Sequence variants of a minibinder against a Leptospira YceI-like protein

The starting design was a helical minibinder of 67 residues, which sat against the lipid/polyisoprenoid-binding YceI-like domain-containing protein of Leptospira mainly through its third helix.

Target sequence: MKHFNQLVLSFLIFFTSQSYASEILKKEITFLAIHPMKEVHGVCKEIQVDSPQIQTSGTVYKLNSPFTIKIPILKIHSGDENRDSHIMEILGYPDIPEIIVVVESAESVGETYLIRGKLSIHGFTRDFQSSGKVEPNGVGQIRIFGKVNIQFSDFNLERPSLLFIKTKEEIEIGYDFLIKI

Starting design: MSEEDKKLVEKLVDLLDEFFYGTDENANSPEGLKERRAMRKFTRKKISKAPRSMIKNGLYWIPFFLN

Structure prediction before any mutation:
Amino acid sequence: MKHFNQLVLSFLIFFTSQSYASEILKKEITFLAIHPMKEVHGVCKEIQVDSPQIQTSGTVYKLNSPFTIKIPILKIHSGDENRDSHIMEILGYPDIPEIIVVVESAESVGETYLIRGKLSIHGFTRDFQSSGKVEPNGVGQIRIFGKVNIQFSDFNLERPSLLFIKTKEEIEIGYDFLIKI
Amino acid sequence: MSEEDKKLVEKLVDLLDEFFYGTDENANSPEGLKERRAMRKFTRKKISKAPRSMIKNGLYWIPFFLN
């Protein structure tokens, strides 16, 4: 009886220590601002992502707890160093060194996942949601990708102006992650 | 127009030329160079009549849209 209880406890401890560690293999967030005459693209790959706790049930994935993504503003690249500096000014760098995303939930809805959380940009925090895709990618890997739209005004961001015509209010944020479960 | 204003106008003309033609594969062909010369002349004429604040706004923002 005593040895059996020790074996059961050891077995439970072993399983709980392995149950949800994930590894981020690839990570990318993109930004698109649209002016009638020119599209402006930004990308950040040097993202700090807490390991999400993901359960699988057949082909369905579940997020077990909230997790945080930190996007260092210094690491946003647009293909032009002068534009990168300008983006940093718009986002409030260096007083605000990063964009913070708290992913609070991800719920399977038909063929997509409804992803919800909080987005903190330029000292303002707003709710966000996205209909994202979560797809298997070989053995033990999933790809998580999609888009979320935000407004310049929701975060008190200065809209770039070309010939006195401002960009659209909408900024399209793309995300693409590869995770080993 | 002051010499300082003339310099600001030429800087903005150069930025707009780069904006319109910086990624144009044909920008350095004979036809492309002719178009660029005509556009620079038109642009200089329009900008020289613009308020200084408009010129400075262009100098600040156009680099954001290059490339």

On binder helix 3, W61 and F64 lay between the target helix bearing H86 and the target loop around P160, while F65 reached from that loop to the strand residues H35, K38 and V40. Binder Y60 hydrogen-bonded to target H86 and E89, the binder's tail met target D80 and R83, and F19 contributed from helix 1. All structures and changes in binding described here were predicted, not measured.

(1) The first candidate carried M54E, and relative to the starting design its predicted binding improved. This helix 3 position rested against target F164 both as methionine and as glutamate, so the contacts did not explain the gain. The candidate became the current lead.

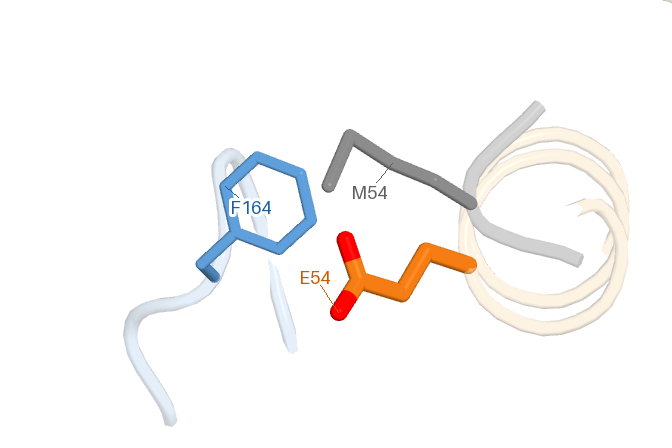
Close-up of M54E beside target F164, with the old side chain in gray, the new one in orange and the target in blue. Each close-up shows one of several predicted models, with close polar atoms joined by dashes; a bond that most other predictions lack is treated as absent in the text.

(2) In modelled binding, the F64H/L66F candidate was severely impaired. In the current lead, F64 lay against target V40, R83, H86, I87 and P160, and the backbones of both F64 and L66 hydrogen-bonded to R83. The candidate could not be placed reliably. A polar histidine may have suited this largely nonpolar site poorly, although its effect could not be separated from that of L66F.

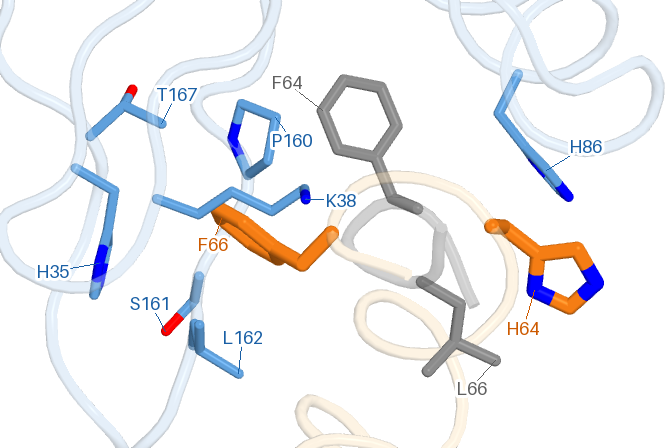
F64H and L66F, with target H35, K38, H86, P160, S161, L162 and T167.

(3) The combination F19I/F20G/W61L/F65L amounted to a large predicted setback. F19 had contacted target M37 and L162, F20 had grazed M37 and L163, and W61 and F65 had both covered target P160 and S161. No dependable pose remained. Removing these aromatic rings together probably cost too much packing surface, and glycine may also have weakened helix 1.

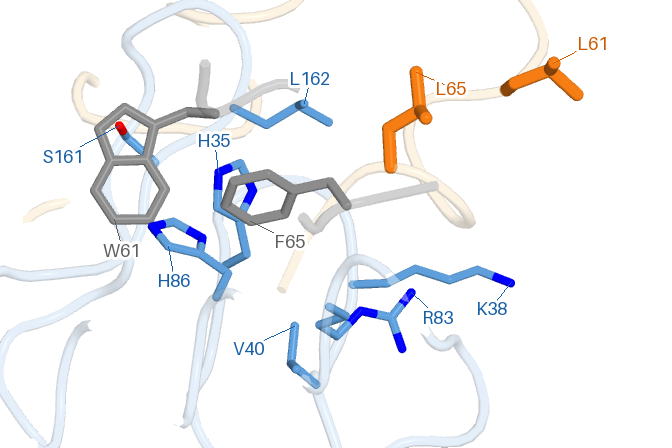
F65L and W61L, with target H35, K38, V40, R83, H86, S161 and L162.

(4) Together, F19L, E54K, W61K and L66N pushed computed binding downward, and the candidate's position on the target was uncertain. W61 had spanned target I90 and the loop from E158 to S161, a surface that a flexible, charged lysine would probably cover less well than a broad indole ring. The other mutations also altered contact positions, so none could be blamed alone.

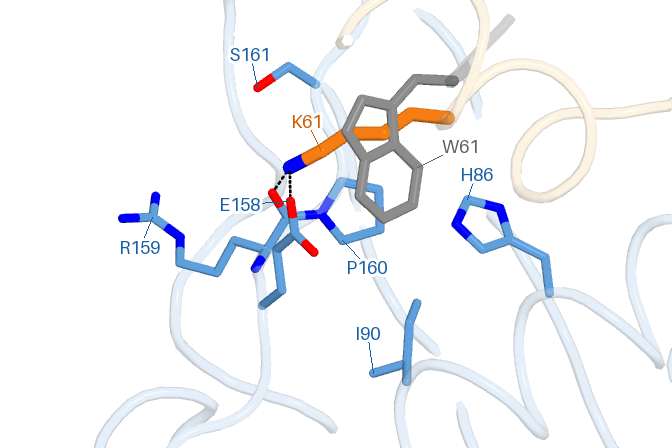
W61K, with target H86, I90, E158, R159, P160 and S161.

(5) According to the prediction, the E54I/P63L/F65L/L66F candidate bound far worse than the current lead. P63 had only skirted target D80, whereas F65 had fitted among target H35, K38, V40, P160, S161, L162 and T167. Leucine may have been too small to fill that site, but with several mutations and no trustworthy pose, this remained an inference.

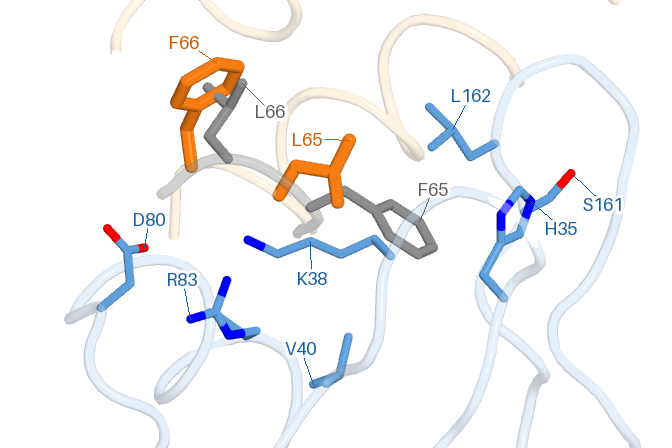
F65L and L66F laid onto the earlier design's pose, with target H35, K38, V40, D80, R83, S161 and L162.

(6) The next candidate carried E54V and N67Y; relative to the current lead, predicted binding deteriorated. E54 had rested on target F164, and the terminal N67 had hydrogen-bonded to target D80 in the starting design. The new contacts could not be assigned. A bulky tyrosine might have disturbed the tail, or valine, a poor helix former, might have unsettled helix 3.

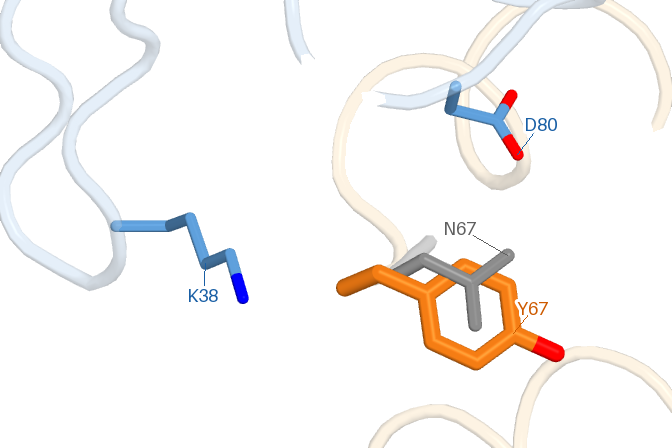
N67Y, with target K38 and D80.

(7) In modelled binding, the T23N candidate was essentially unchanged. Neither threonine nor asparagine at this binder loop position made lasting contact with the target. A hydrogen bond appeared elsewhere, between binder Y60 and target H86, without evident benefit, and the mutation was not retained.

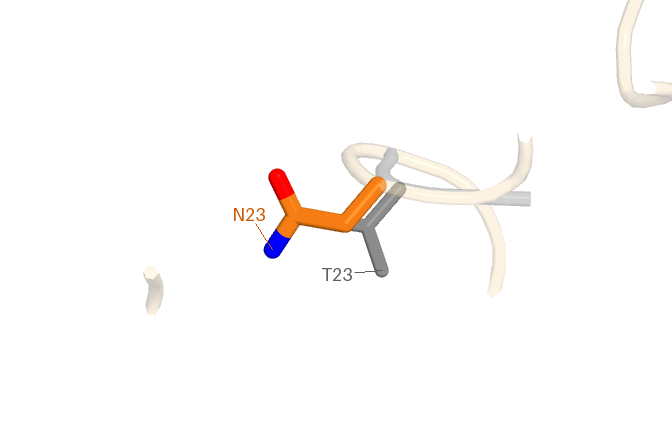
T23N, with no target residue near enough to be drawn.

(8) The single mutation F64T amounted to a large predicted setback. The phenylalanine had bridged target V40, the helix residues R83, H86 and I87, and the loop residue P160; with threonine, no reliable pose was found. This isolated the importance of position 64, where a short, polar side chain presumably could not span the same surfaces.

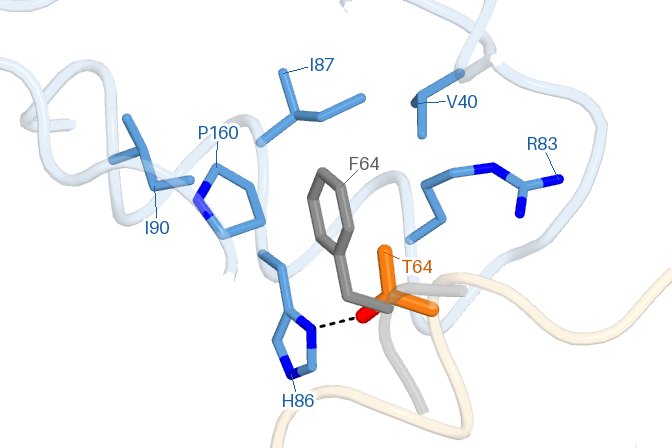
F64T, with target V40, R83, H86, I87, I90 and P160.

(9) Together, F19Y and E54L pushed computed binding sharply downward. F19 had lain against target M37 and L162, and E54 against target F164, but the candidate's own contacts were unresolved. An added hydroxyl may have been unwelcome between nonpolar side chains, although the change at position 54 could also have contributed.

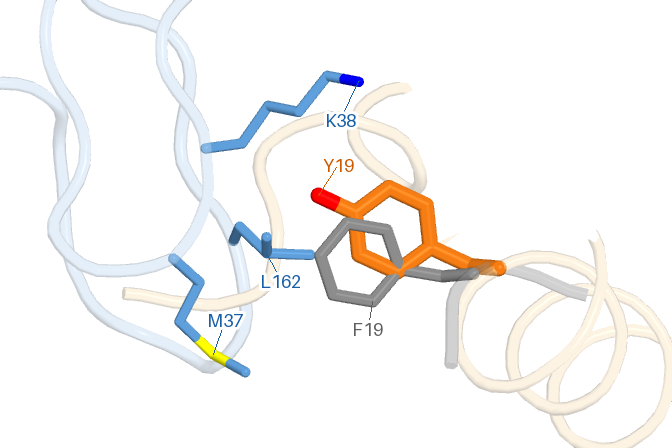
F19Y laid onto the earlier design's pose, with target M37, K38 and L162.

(10) According to the prediction, the A50K/P63D candidate bound far better than the current lead. Loop residue A50 had made no persistent contact, whereas K50 lay against target F164. In helix 3, P63 had only brushed target D80, whereas D63 contacted target N82 and hydrogen-bonded to H86. Elsewhere, binder F19 reached target K38, binder I47 reached F164 and binder N57 hydrogen-bonded to S161, while W61 lost target S161 and F64 lost target I87. Replacing proline plausibly relaxed the helix while supplying a hydrogen-bond acceptor, and lysine's long chain could lie along an aromatic ring. Neither mutation was tested alone, and both were carried forward.

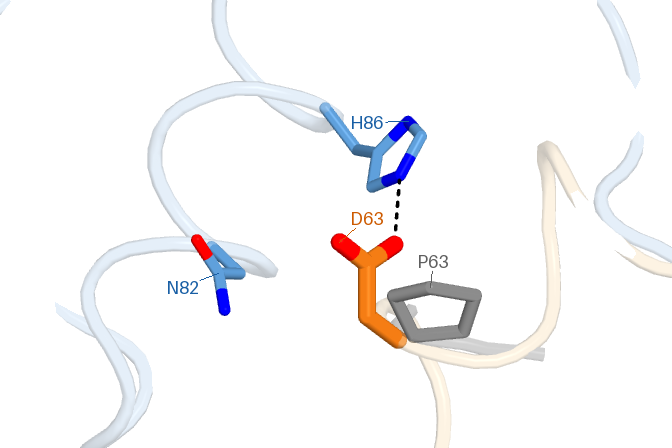
P63D, with target N82 and H86.

(11) The next candidate carried T23N and T43L; relative to the current lead, predicted binding stayed about the same. Position 23 still had no stable contact, and position 43 in helix 2 only grazed target L163 as either threonine or leucine. Neither mutation was kept.

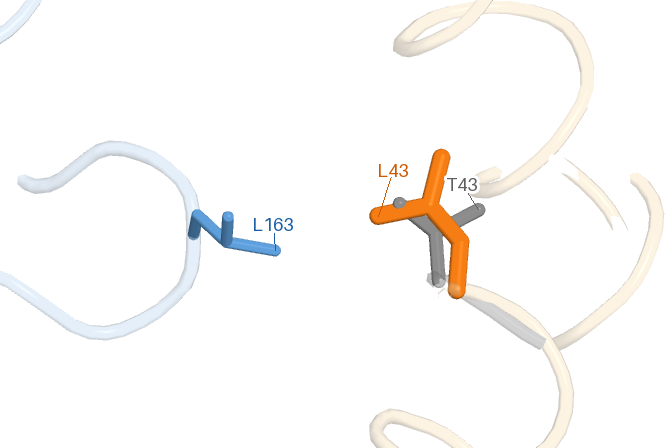
T43L, with target L163.

(12) In modelled binding, the I47V/F64R/F65R/L66T candidate was severely impaired, and no credible pose emerged. I47 had touched target F164, and both phenylalanines had packed against target V40 and P160. Arginines there would probably bury positive charge close to target K38 and R83, which had also been hydrogen-bonding to the binder's backbone. The individual contributions were not resolved.

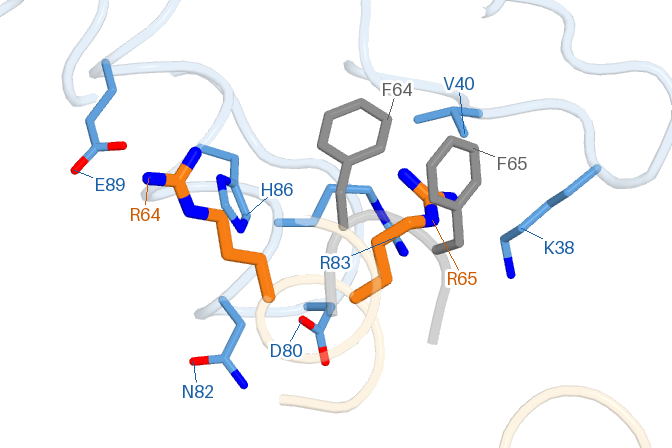
F65R and F64R laid onto the earlier design's pose, with target K38, V40, D80, N82, R83, H86 and E89.

(13) On its own, T43L amounted to a neutral change in the prediction. Like threonine, leucine made only glancing contact with target L163, apparently too little for its greater hydrophobicity to matter. The current lead was retained.

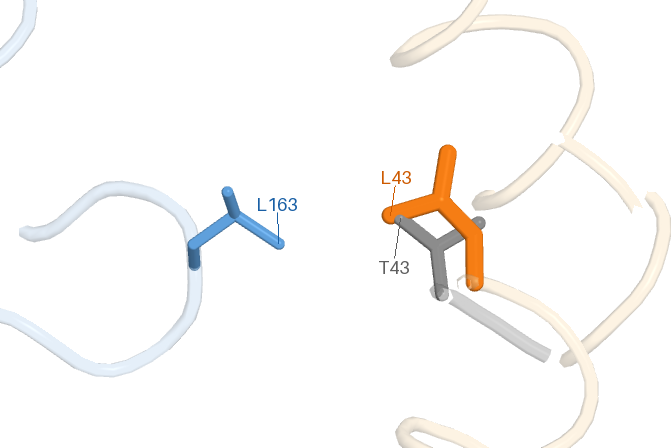
T43L beside target L163.

(14) Together, L16A, T43L, K46M and E54K pushed computed binding upward. In helix 2, K46 had made no steady contact, whereas M46 settled against target F164; position 54, now lysine, only brushed that ring. A16 in helix 1 kept leucine's contact with target L163, and L43 remained peripheral. Binder I62 gained target L162, while binder N57 lost its hydrogen bond to S161. Methionine packing against the aromatic ring was a plausible source of the gain, but it was not isolated. All four mutations entered the current lead.

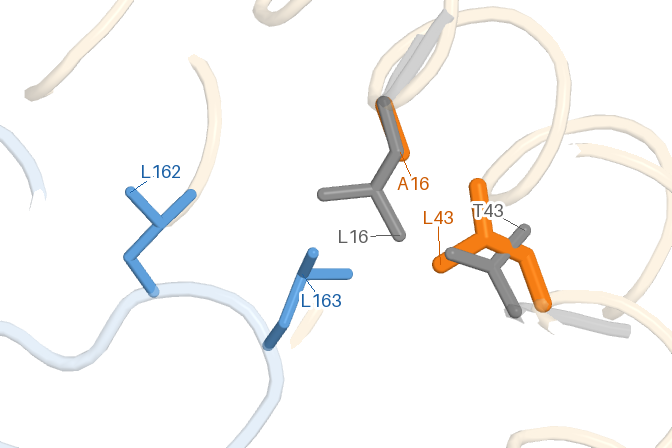
L16A and T43L, with target L162 and L163.

(15) According to the prediction, the F19Y candidate bound worse than the current lead. Tyrosine kept the contacts with target K38 and L162 but exchanged packing against M37 for a hydrogen bond to its backbone. Binder N67 also stopped packing against target D80. The new bond apparently did not repay the lost packing and the cost of removing water from the hydroxyl, consistent with candidate 9. Phenylalanine was retained.

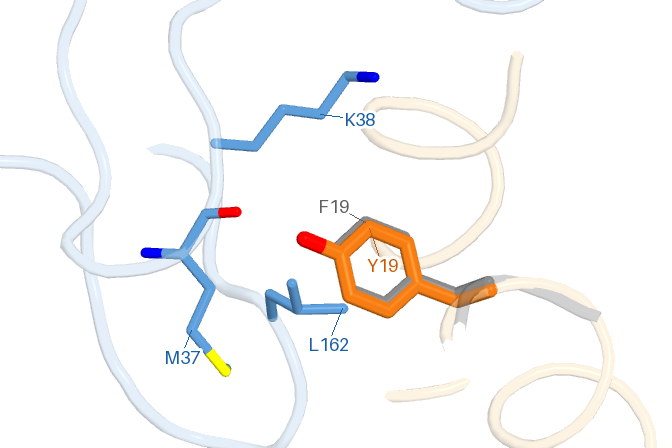
F19Y, with target M37, K38 and L162.

Candidate 14 ranked best overall, with a confidently modelled interface and far better predicted binding than the starting design. It differed from the start by L16A, T43L, K46M, A50K, M54K and P63D.

Final design: MSEEDKKLVEKLVDLADEFFYGTDENANSPEGLKERRAMRKFLRKMISKKPRSKIKNGLYWIDFFLN

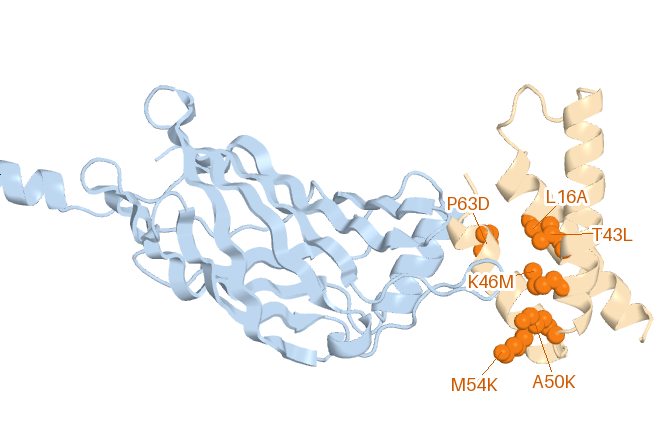
The whole final complex, with the target in pale blue, the binder in pale orange and the side chains that differ from the start as orange spheres.

Against this target, the predictions favored an aromatic core on binder helix 3, with W61, F64 and F65 gathered around target P160, supported by F19 against target M37 and L162. Single mutations supported phenylalanine at positions 64 and 19, while the case for W61 and F65 rested on contacts and combined mutations. Around this core, the favored combinations placed long side chains such as M46 and K50, alongside I47, against target F164, and aspartate rather than proline at position 63 beside target H86. They also kept the tail's hydrogen bonds to target D80 and R83. Binder positions 23 and 43 were indifferent to the substitutions tried, and position 54 appeared in improved candidates with either charge. The predictions disfavored a hydroxyl on the ring at position 19, and candidates that put smaller, polar or charged side chains in place of the core aromatics.